Researcher: The surface this nanobody covers is a patch of helices and neighbouring loops, part hydrophobic and part charged, on a bacterial DUF4406 domain-containing protein.

The target sequence is: MILVAGPYRSGTGDDPAKLRANVDSMNDVAVRLFRQGHLPVTGEALALPLIERAGSGTVGDAVFDEIFHPISSRLLSRCDAVLRVGGPSAGADEMVRQARAEGKLVFTALDDVPGPA

The starting nanobody is: EVQLVESGGGLVQPGRSLTLSCAASGFISSFNIFGWYRQAPGKQRELVAAIFFIATKYADSVKGRFTISRDNAKNSIYLQMNSLRPEDTALYYCARHPGGDYYSDDNYWGQGTQVTVSS

Predicted complex (target, then binder):
Amino acid sequence: MILVAGPYRSGTGDDPAKLRANVDSMNDVAVRLFRQGHLPVTGEALALPLIERAGSGTVGDAVFDEIFHPISSRLLSRCDAVLRVGGPSAGADEMVRQARAEGKLVFTALDDVPGPA
Amino acid sequence: EVQLVESGGGLVQPGRSLTLSCAASGFISSFNIFGWYRQAPGKQRELVAAIFFIATKYADSVKGRFTISRDNAKNSIYLQMNSLRPEDTALYYCARHPGGDYYSDDNYWGQGTQVTVSS
């Protein structure tokens, strides 16, 4: 299982179209991993529906912050690797730091990801 | 193909409220971006509000007066318009936004619902 980690809020000003563009960028990479035979996951795909159901009123409120990073951290702990993609993001860089601390594989380019065993 | 049908327009006095509805023919999700747009006679279509999950954007001219919302169970998007002004008079459209630019030619558009605010 490979976590695709990249920016969500960074550089967006929380604009809906820019947030969606970041989600689409990570999902495009995830589709390529899937077609290579991997199980890709993103933190946003898990976190955002839960944040909505939990009653978050605005991006970055207390409910958003309760769920967004902690659930991504729990998801990463179940993964074998992280693929770091996209531009600057403190959250994505923290996922890389955690992956290394937990002894997981870290990739920074899709072409470096080996085929599944 | 997704079809969008706007309703709830009408003639109202300044300072009154209206709720616009946009019914989608297919399943909608919070991963879709939806927007409300308006076009006054002789003017270009402008973005009024957009929504993606809980993230929203409003035109400066409507901030604090208009609220966009989505009800996925009813396949519907709403625009609550409070404190209406004569300058809010326009044909209002809902659109499903494909991502990227709010004014893309790739938007799926409804037929529109007329809002007229006059004394």

Modeller: All structures and binding outcomes here are predictions from modelled complexes, not measurements. Each variant mutates the best binder so far, the reference, and is compared with it.

Researcher: Binder Ala55, in CDR2, only grazes target Asp14, Pro16, Leu19 and Val59. Is binding worse or better with Ala55Gly?

Modeller: Far worse, by prediction, and no reliable pose emerges. Such light contacts hardly explain the drop, though glycine may make the loop too flexible.

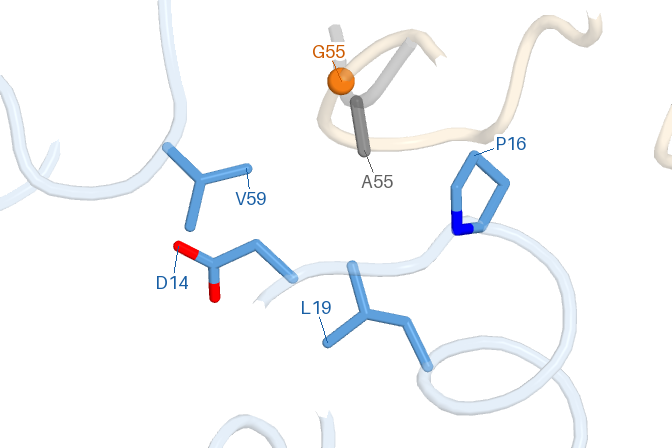
Ala55Gly is overlaid on the reference pose, with the old side chain gray, the new residue orange, and target Asp14, Pro16, Leu19 and Val59 blue. The close-ups each come from a single predicted structure, whose polar contacts are dashed; the discussion ignores those that don't recur across predictions.

Researcher: Ser30 in CDR1 hydrogen-bonds to target Glu52, while Lys57 in CDR2 salt-bridges target Asp15 and rests on Pro16. Would Ser30Asn/Lys57Ile be a step backward?

Modeller: Yes, predicted binding worsens, and the binder's placement becomes uncertain. Isoleucine cannot keep the salt bridge, but either mutation could be responsible.

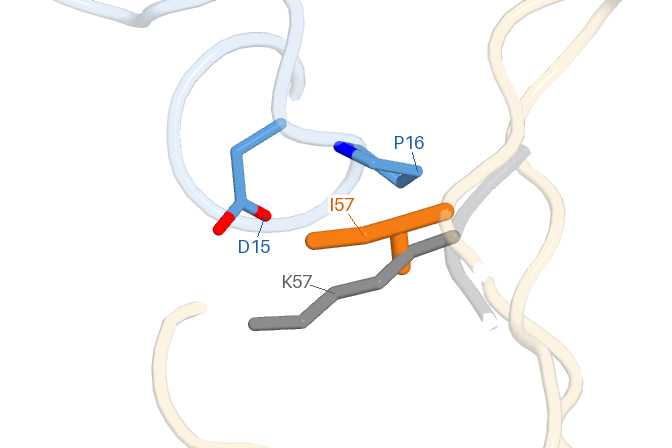
Lys57Ile is shown beside target Asp15 and Pro16.

Researcher: Ile54 in CDR2 lies against target Glu52, Ser56, Thr58 and Val59. Sort Ile54Val into one of three bins: stronger binder, weaker binder, or no change.

Modeller: Stronger binder, as modelled, so it becomes the reference. Valine touches the same residues, leaving the gain unexplained by contacts.

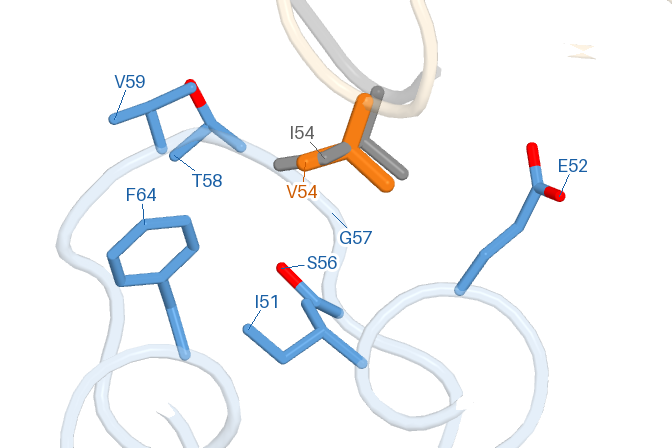
Ile54Val is shown among target Glu52, Ser56, Thr58 and Val59.

Researcher: With Val54 now in that niche, is binding worse or better with Val54Trp?

Modeller: Far worse in the prediction, with no dependable pose. The indole ring is probably too bulky for the space.

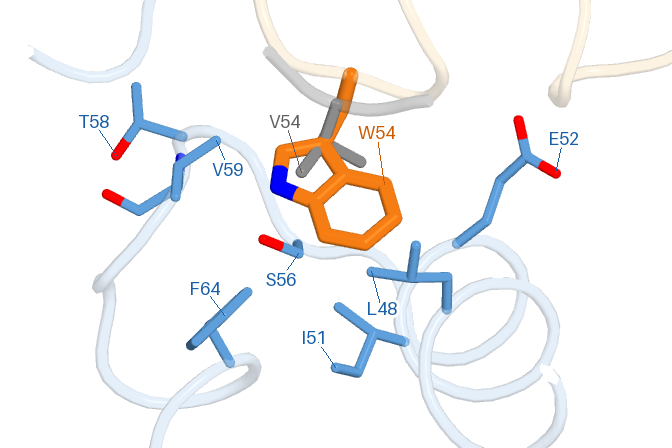
Val54Trp appears with target Leu48, Ile51, Glu52 and Val59.

Researcher: Binder Phe31 touches target Pro49 and makes a backbone hydrogen bond with Arg20. Binder Phe52 covers target Pro16, Leu19, Arg20 and Val23. Would Phe31Tyr/Phe52Leu be a step backward?

Modeller: Yes, computed binding worsens. Tyr31 keeps the hydrogen bond but loses Pro49, and Leu52 loses Leu19 and Val23. Reduced hydrophobic packing may outweigh new hydrogen bonds from binder Asn72 to target Glu52 and binder Pro98 to target Arg20.

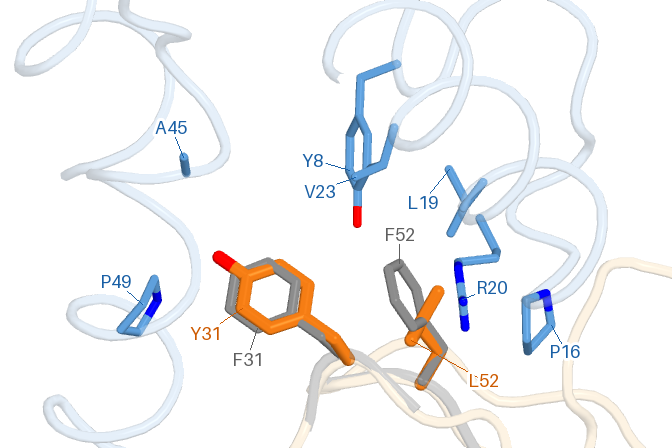
Phe31Tyr/Phe52Leu appears with target Pro16, Leu19, Arg20, Val23 and Pro49.

Researcher: Ile33 in CDR1 touches target Ala17 and Arg20, beside the patch under binder Phe52. Is Ile33Thr/Phe52Val stronger, weaker or unchanged?

Modeller: Much weaker, the prediction says, and the binder cannot be placed reliably. Shrinking both side chains probably strips hydrophobic cover from that helix.

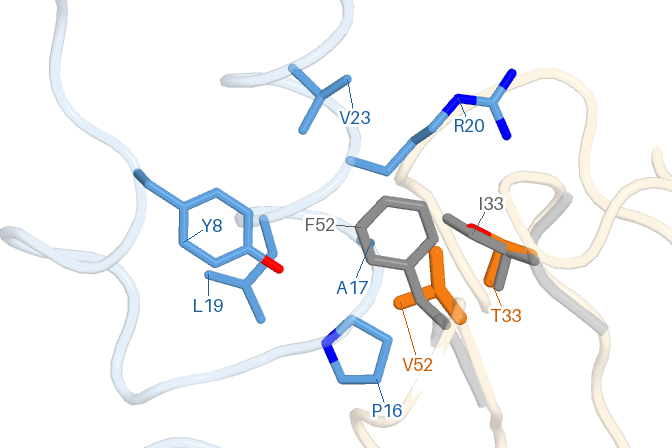
Ile33Thr/Phe52Val is overlaid on the reference pose near target Pro16, Ala17, Arg20 and Val23.

Researcher: Thr56 in CDR2 just brushes target Asp14 and Pro16. Changing it along with the well-packed Phe52, is binding worse or better with Phe52Lys/Thr56Val?

Modeller: It is predicted to be far worse, with no settled pose. A charge replacing the ring on a largely nonpolar patch is the likelier cause, though the mutations aren't separated.

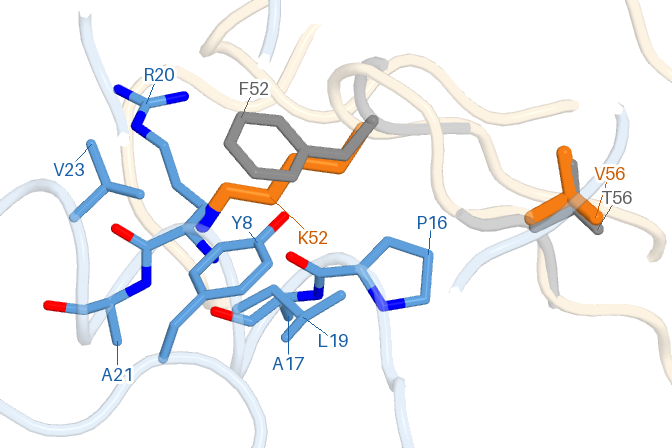
Phe52Lys/Thr56Val is overlaid on the reference pose near target Pro16, Leu19, Arg20 and Val23.

Researcher: Phe53 in CDR2 rests on target Leu48, Pro49 and Glu52, next to the niche holding binder Val54. Would Phe53Ile/Val54Tyr set the binder back?

Modeller: Yes, expected binding falls sharply, and no trustworthy pose remains. Tyrosine may crowd the niche as tryptophan seems to, and losing the neighbouring ring may add to the cost.

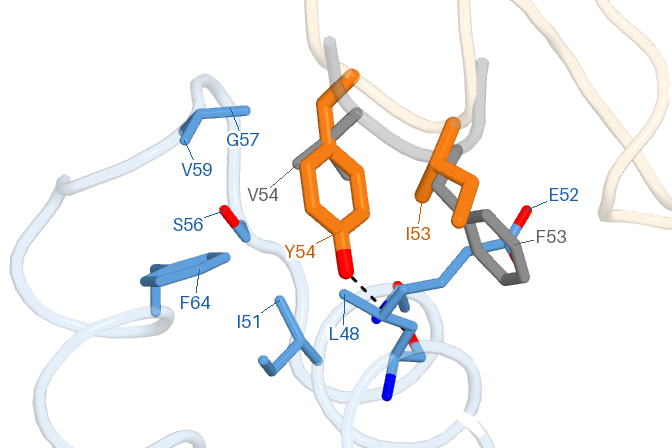
Phe53Ile/Val54Tyr is drawn with target Leu48, Glu52, Ser56 and Val59.

Researcher: Take Phe53 alone, with those same contacts. Which bin fits Phe53Arg: stronger, weaker or no change?

Modeller: Weaker, as computed. Arg53 keeps target Leu48 and salt-bridges Glu52, but loses Pro49. Binder Ser30 and framework Arg70 also lose their bonds to that glutamate, so the new bridge appears to displace existing partners.

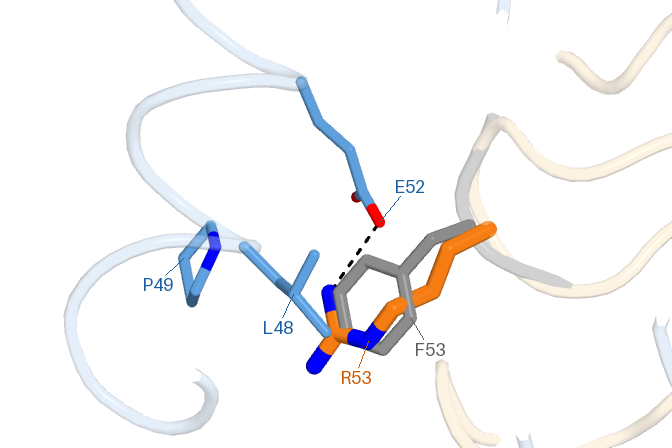
Phe53Arg is drawn with target Leu48, Pro49 and Glu52.

Researcher: Gly100 in CDR3 scarcely reaches target Ala17, binder Ile33 meets target Ala17 and Arg20, and Val54 occupies its niche. Is binding worse or better with Ile33Leu/Val54Ile/Gly100Ser?

Modeller: Better, by prediction, and this becomes the reference. Leu33 adds target Pro16, Ser100 lies against target Ala17 and Ala21, and Ile54 keeps valine's partners. Backbone hydrogen bonding with target Arg20 is gained at binder His97 and Pro98 and lost at Phe31, which now touches target Val23. Since valine beats isoleucine in isolation, the gain plausibly comes from the other mutations.

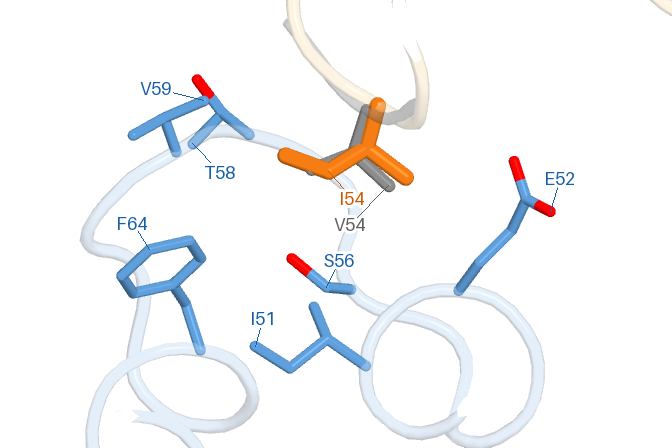
Val54Ile is shown among target Glu52, Ser56, Thr58 and Val59.

Researcher: His97 in CDR3 now has that backbone bond, and binder Phe52 still covers target Pro16, Leu19, Arg20 and Val23. Would Phe52Asn/His97Trp be a step backward?

Modeller: Yes, a large one in predicted binding, without a credible pose. Small, polar asparagine probably cannot replace the ring's packing, and tryptophan's bulk may contribute.

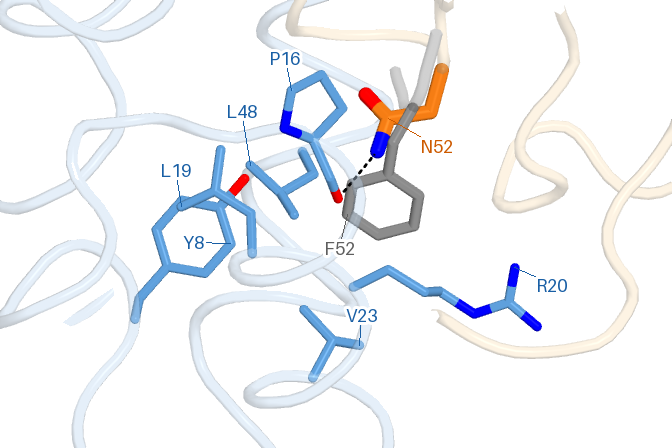
Phe52Asn appears with target Pro16, Leu19, Arg20 and Val23.

Researcher: Phe52Val/Ile54Ala trims both that ring and the side chain against target Glu52, Ser56, Thr58 and Val59. Stronger, weaker or no change?

Modeller: Much weaker, as modelled. Val52 holds only target Pro16 and Arg20, and Ala54 hardly reaches its niche. Binder Phe53 trades target Pro49 and Glu52 for Tyr8 and Val23, while binder Leu33 loses target Arg20. The smaller side chains seem to unsettle the surrounding packing too.

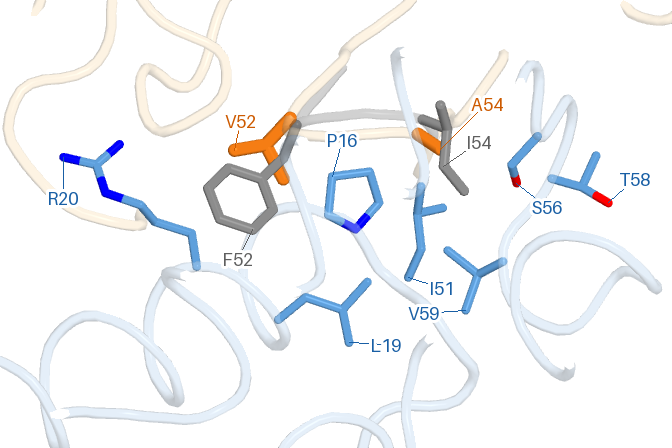
Phe52Val/Ile54Ala appears with target Pro16, Arg20, Ser56 and Val59.

Researcher: Tyr102 in CDR3 lies against target Asp15 and Ala17, hydrogen-bonding to the aspartate and the alanine's backbone. Binder Pro98 has its backbone bond with target Arg20, and Ile54 fills its niche. Is binding worse or better with Ile54Leu/Pro98Gly/Tyr102Phe?

Modeller: Far worse, according to the prediction. Leu54 retains only target Ser56 and Thr58, Gly98 keeps the bond, and Phe102 makes no lasting contact. Poorer fit, a looser loop and the missing hydroxyl could each contribute.

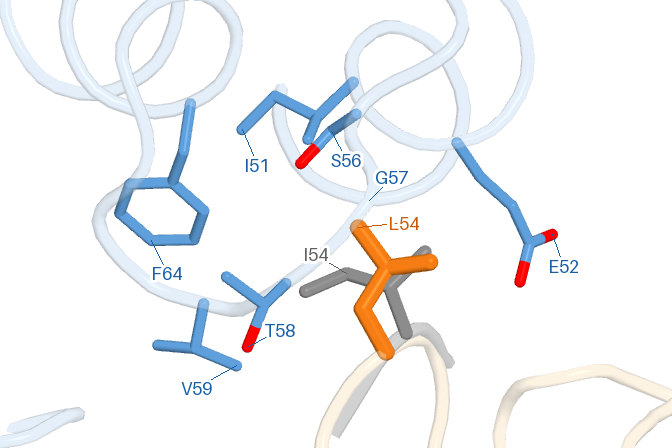
Ile54Leu is drawn with target Glu52, Ser56, Thr58 and Val59.

Researcher: Binder Ile51, in CDR2, only skims target Pro16, while Ile54 and Tyr102 hold the contacts just described. Would Ile51Met/Ile54Ser/Tyr102Arg be a step backward?

Modeller: No, predicted binding more or less stands still, and the reference stays. Met51 remains peripheral, and Arg102 just grazes target Ala17. Ser54 hydrogen-bonds to target Ser56 and touches Thr58, while binder Tyr103 picks up a hydrogen bond to target Asp15. These bonds, with extra packing by binder Phe31 and Phe52, may offset the losses.

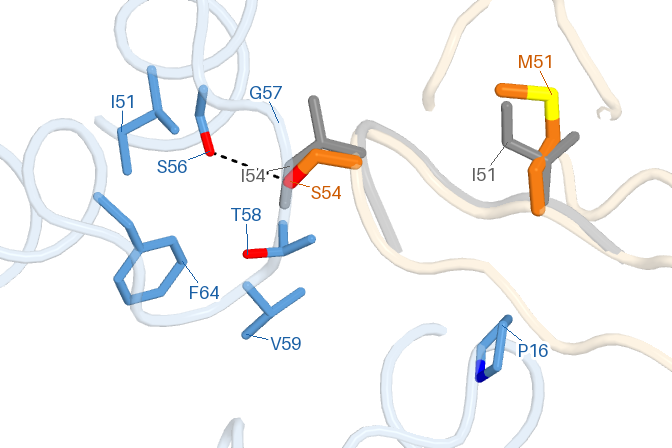
Ile51Met/Ile54Ser is shown with target Pro16, Ser56 and Thr58.

Researcher: Binder Thr56 lightly touches target Pro16, and His97 has its backbone bond with target Arg20. Where does Thr56Lys/His97Leu fall: stronger, weaker or no change?

Modeller: Stronger, as computed, making it the reference. Lys56 still only brushes Pro16, and Leu97 keeps the backbone bond, so the contacts don't explain the improvement.

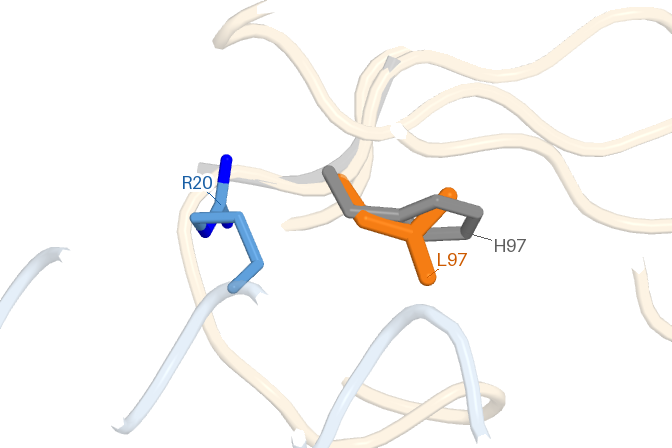
His97Leu is shown beside target Arg20.

Researcher: Binder Pro98 still bonds with target Arg20, and Tyr102 with target Asp15 and Ala17. Is binding worse or better with Pro98Ala/Tyr102Phe?

Modeller: Worse, by prediction. Ala98 loses the backbone bond, Phe102 keeps only its packing against Ala17, and binder Ser100 slips off that alanine. The lost hydrogen bonds probably loosen CDR3's hold.

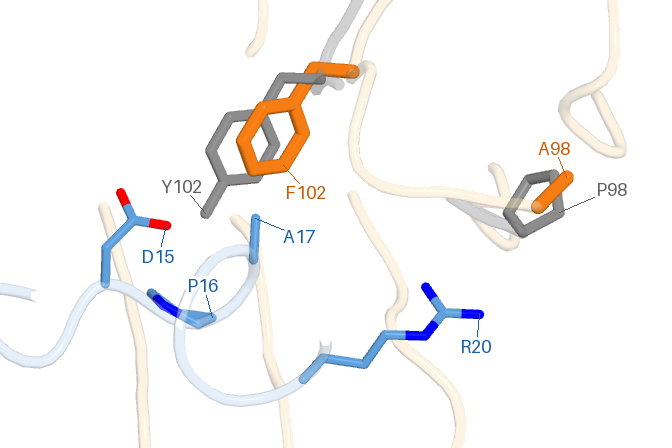
Pro98Ala/Tyr102Phe appears with target Asp15, Pro16, Ala17 and Arg20.

Researcher: Which design comes out best overall?

Modeller: The one carrying Ile33Leu/Thr56Lys/His97Leu/Gly100Ser, with position 54 back at isoleucine. It is predicted to bind far better than the start, and its interface is modelled with confidence.

Its sequence is: EVQLVESGGGLVQPGRSLTLSCAASGFISSFNLFGWYRQAPGKQRELVAAIFFIAKKYADSVKGRFTISRDNAKNSIYLQMNSLRPEDTALYYCARLPGSDYYSDDNYWGQGTQVTVSS

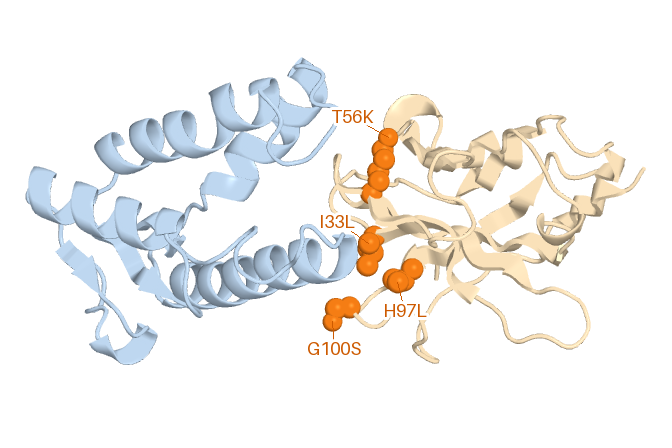
The final complex shows the target in pale blue and the binder in pale orange, with side chains that differ from the start as orange spheres.

Researcher: What does this target want from a binder?

Modeller: The predictions favor a hydrophobic centre in CDR2, with Phe52 over target Tyr8, Pro16, Leu19, Arg20 and Val23, and Phe53 over target Leu48, Pro49 and Glu52. Every variant replacing either ring fares worse, although Phe52 never changes alone. Binder position 54 suits compact, branched valine or isoleucine, with serine tolerated in one combination, and position 55 prefers alanine to glycine.

Around that centre, they favor partners for the target's charges: binder Ser30 and Arg70 for Glu52, binder Lys57 and a tyrosine hydroxyl for Asp15, and backbone bonds at binder positions 97 to 99 for Arg20. Leu33 with Ser100, and Lys56 with Leu97, are supported only in combination. They argue against large aromatics at 54, small or polar residues at 52, and an arginine at 53 that may compete for a glutamate already engaged.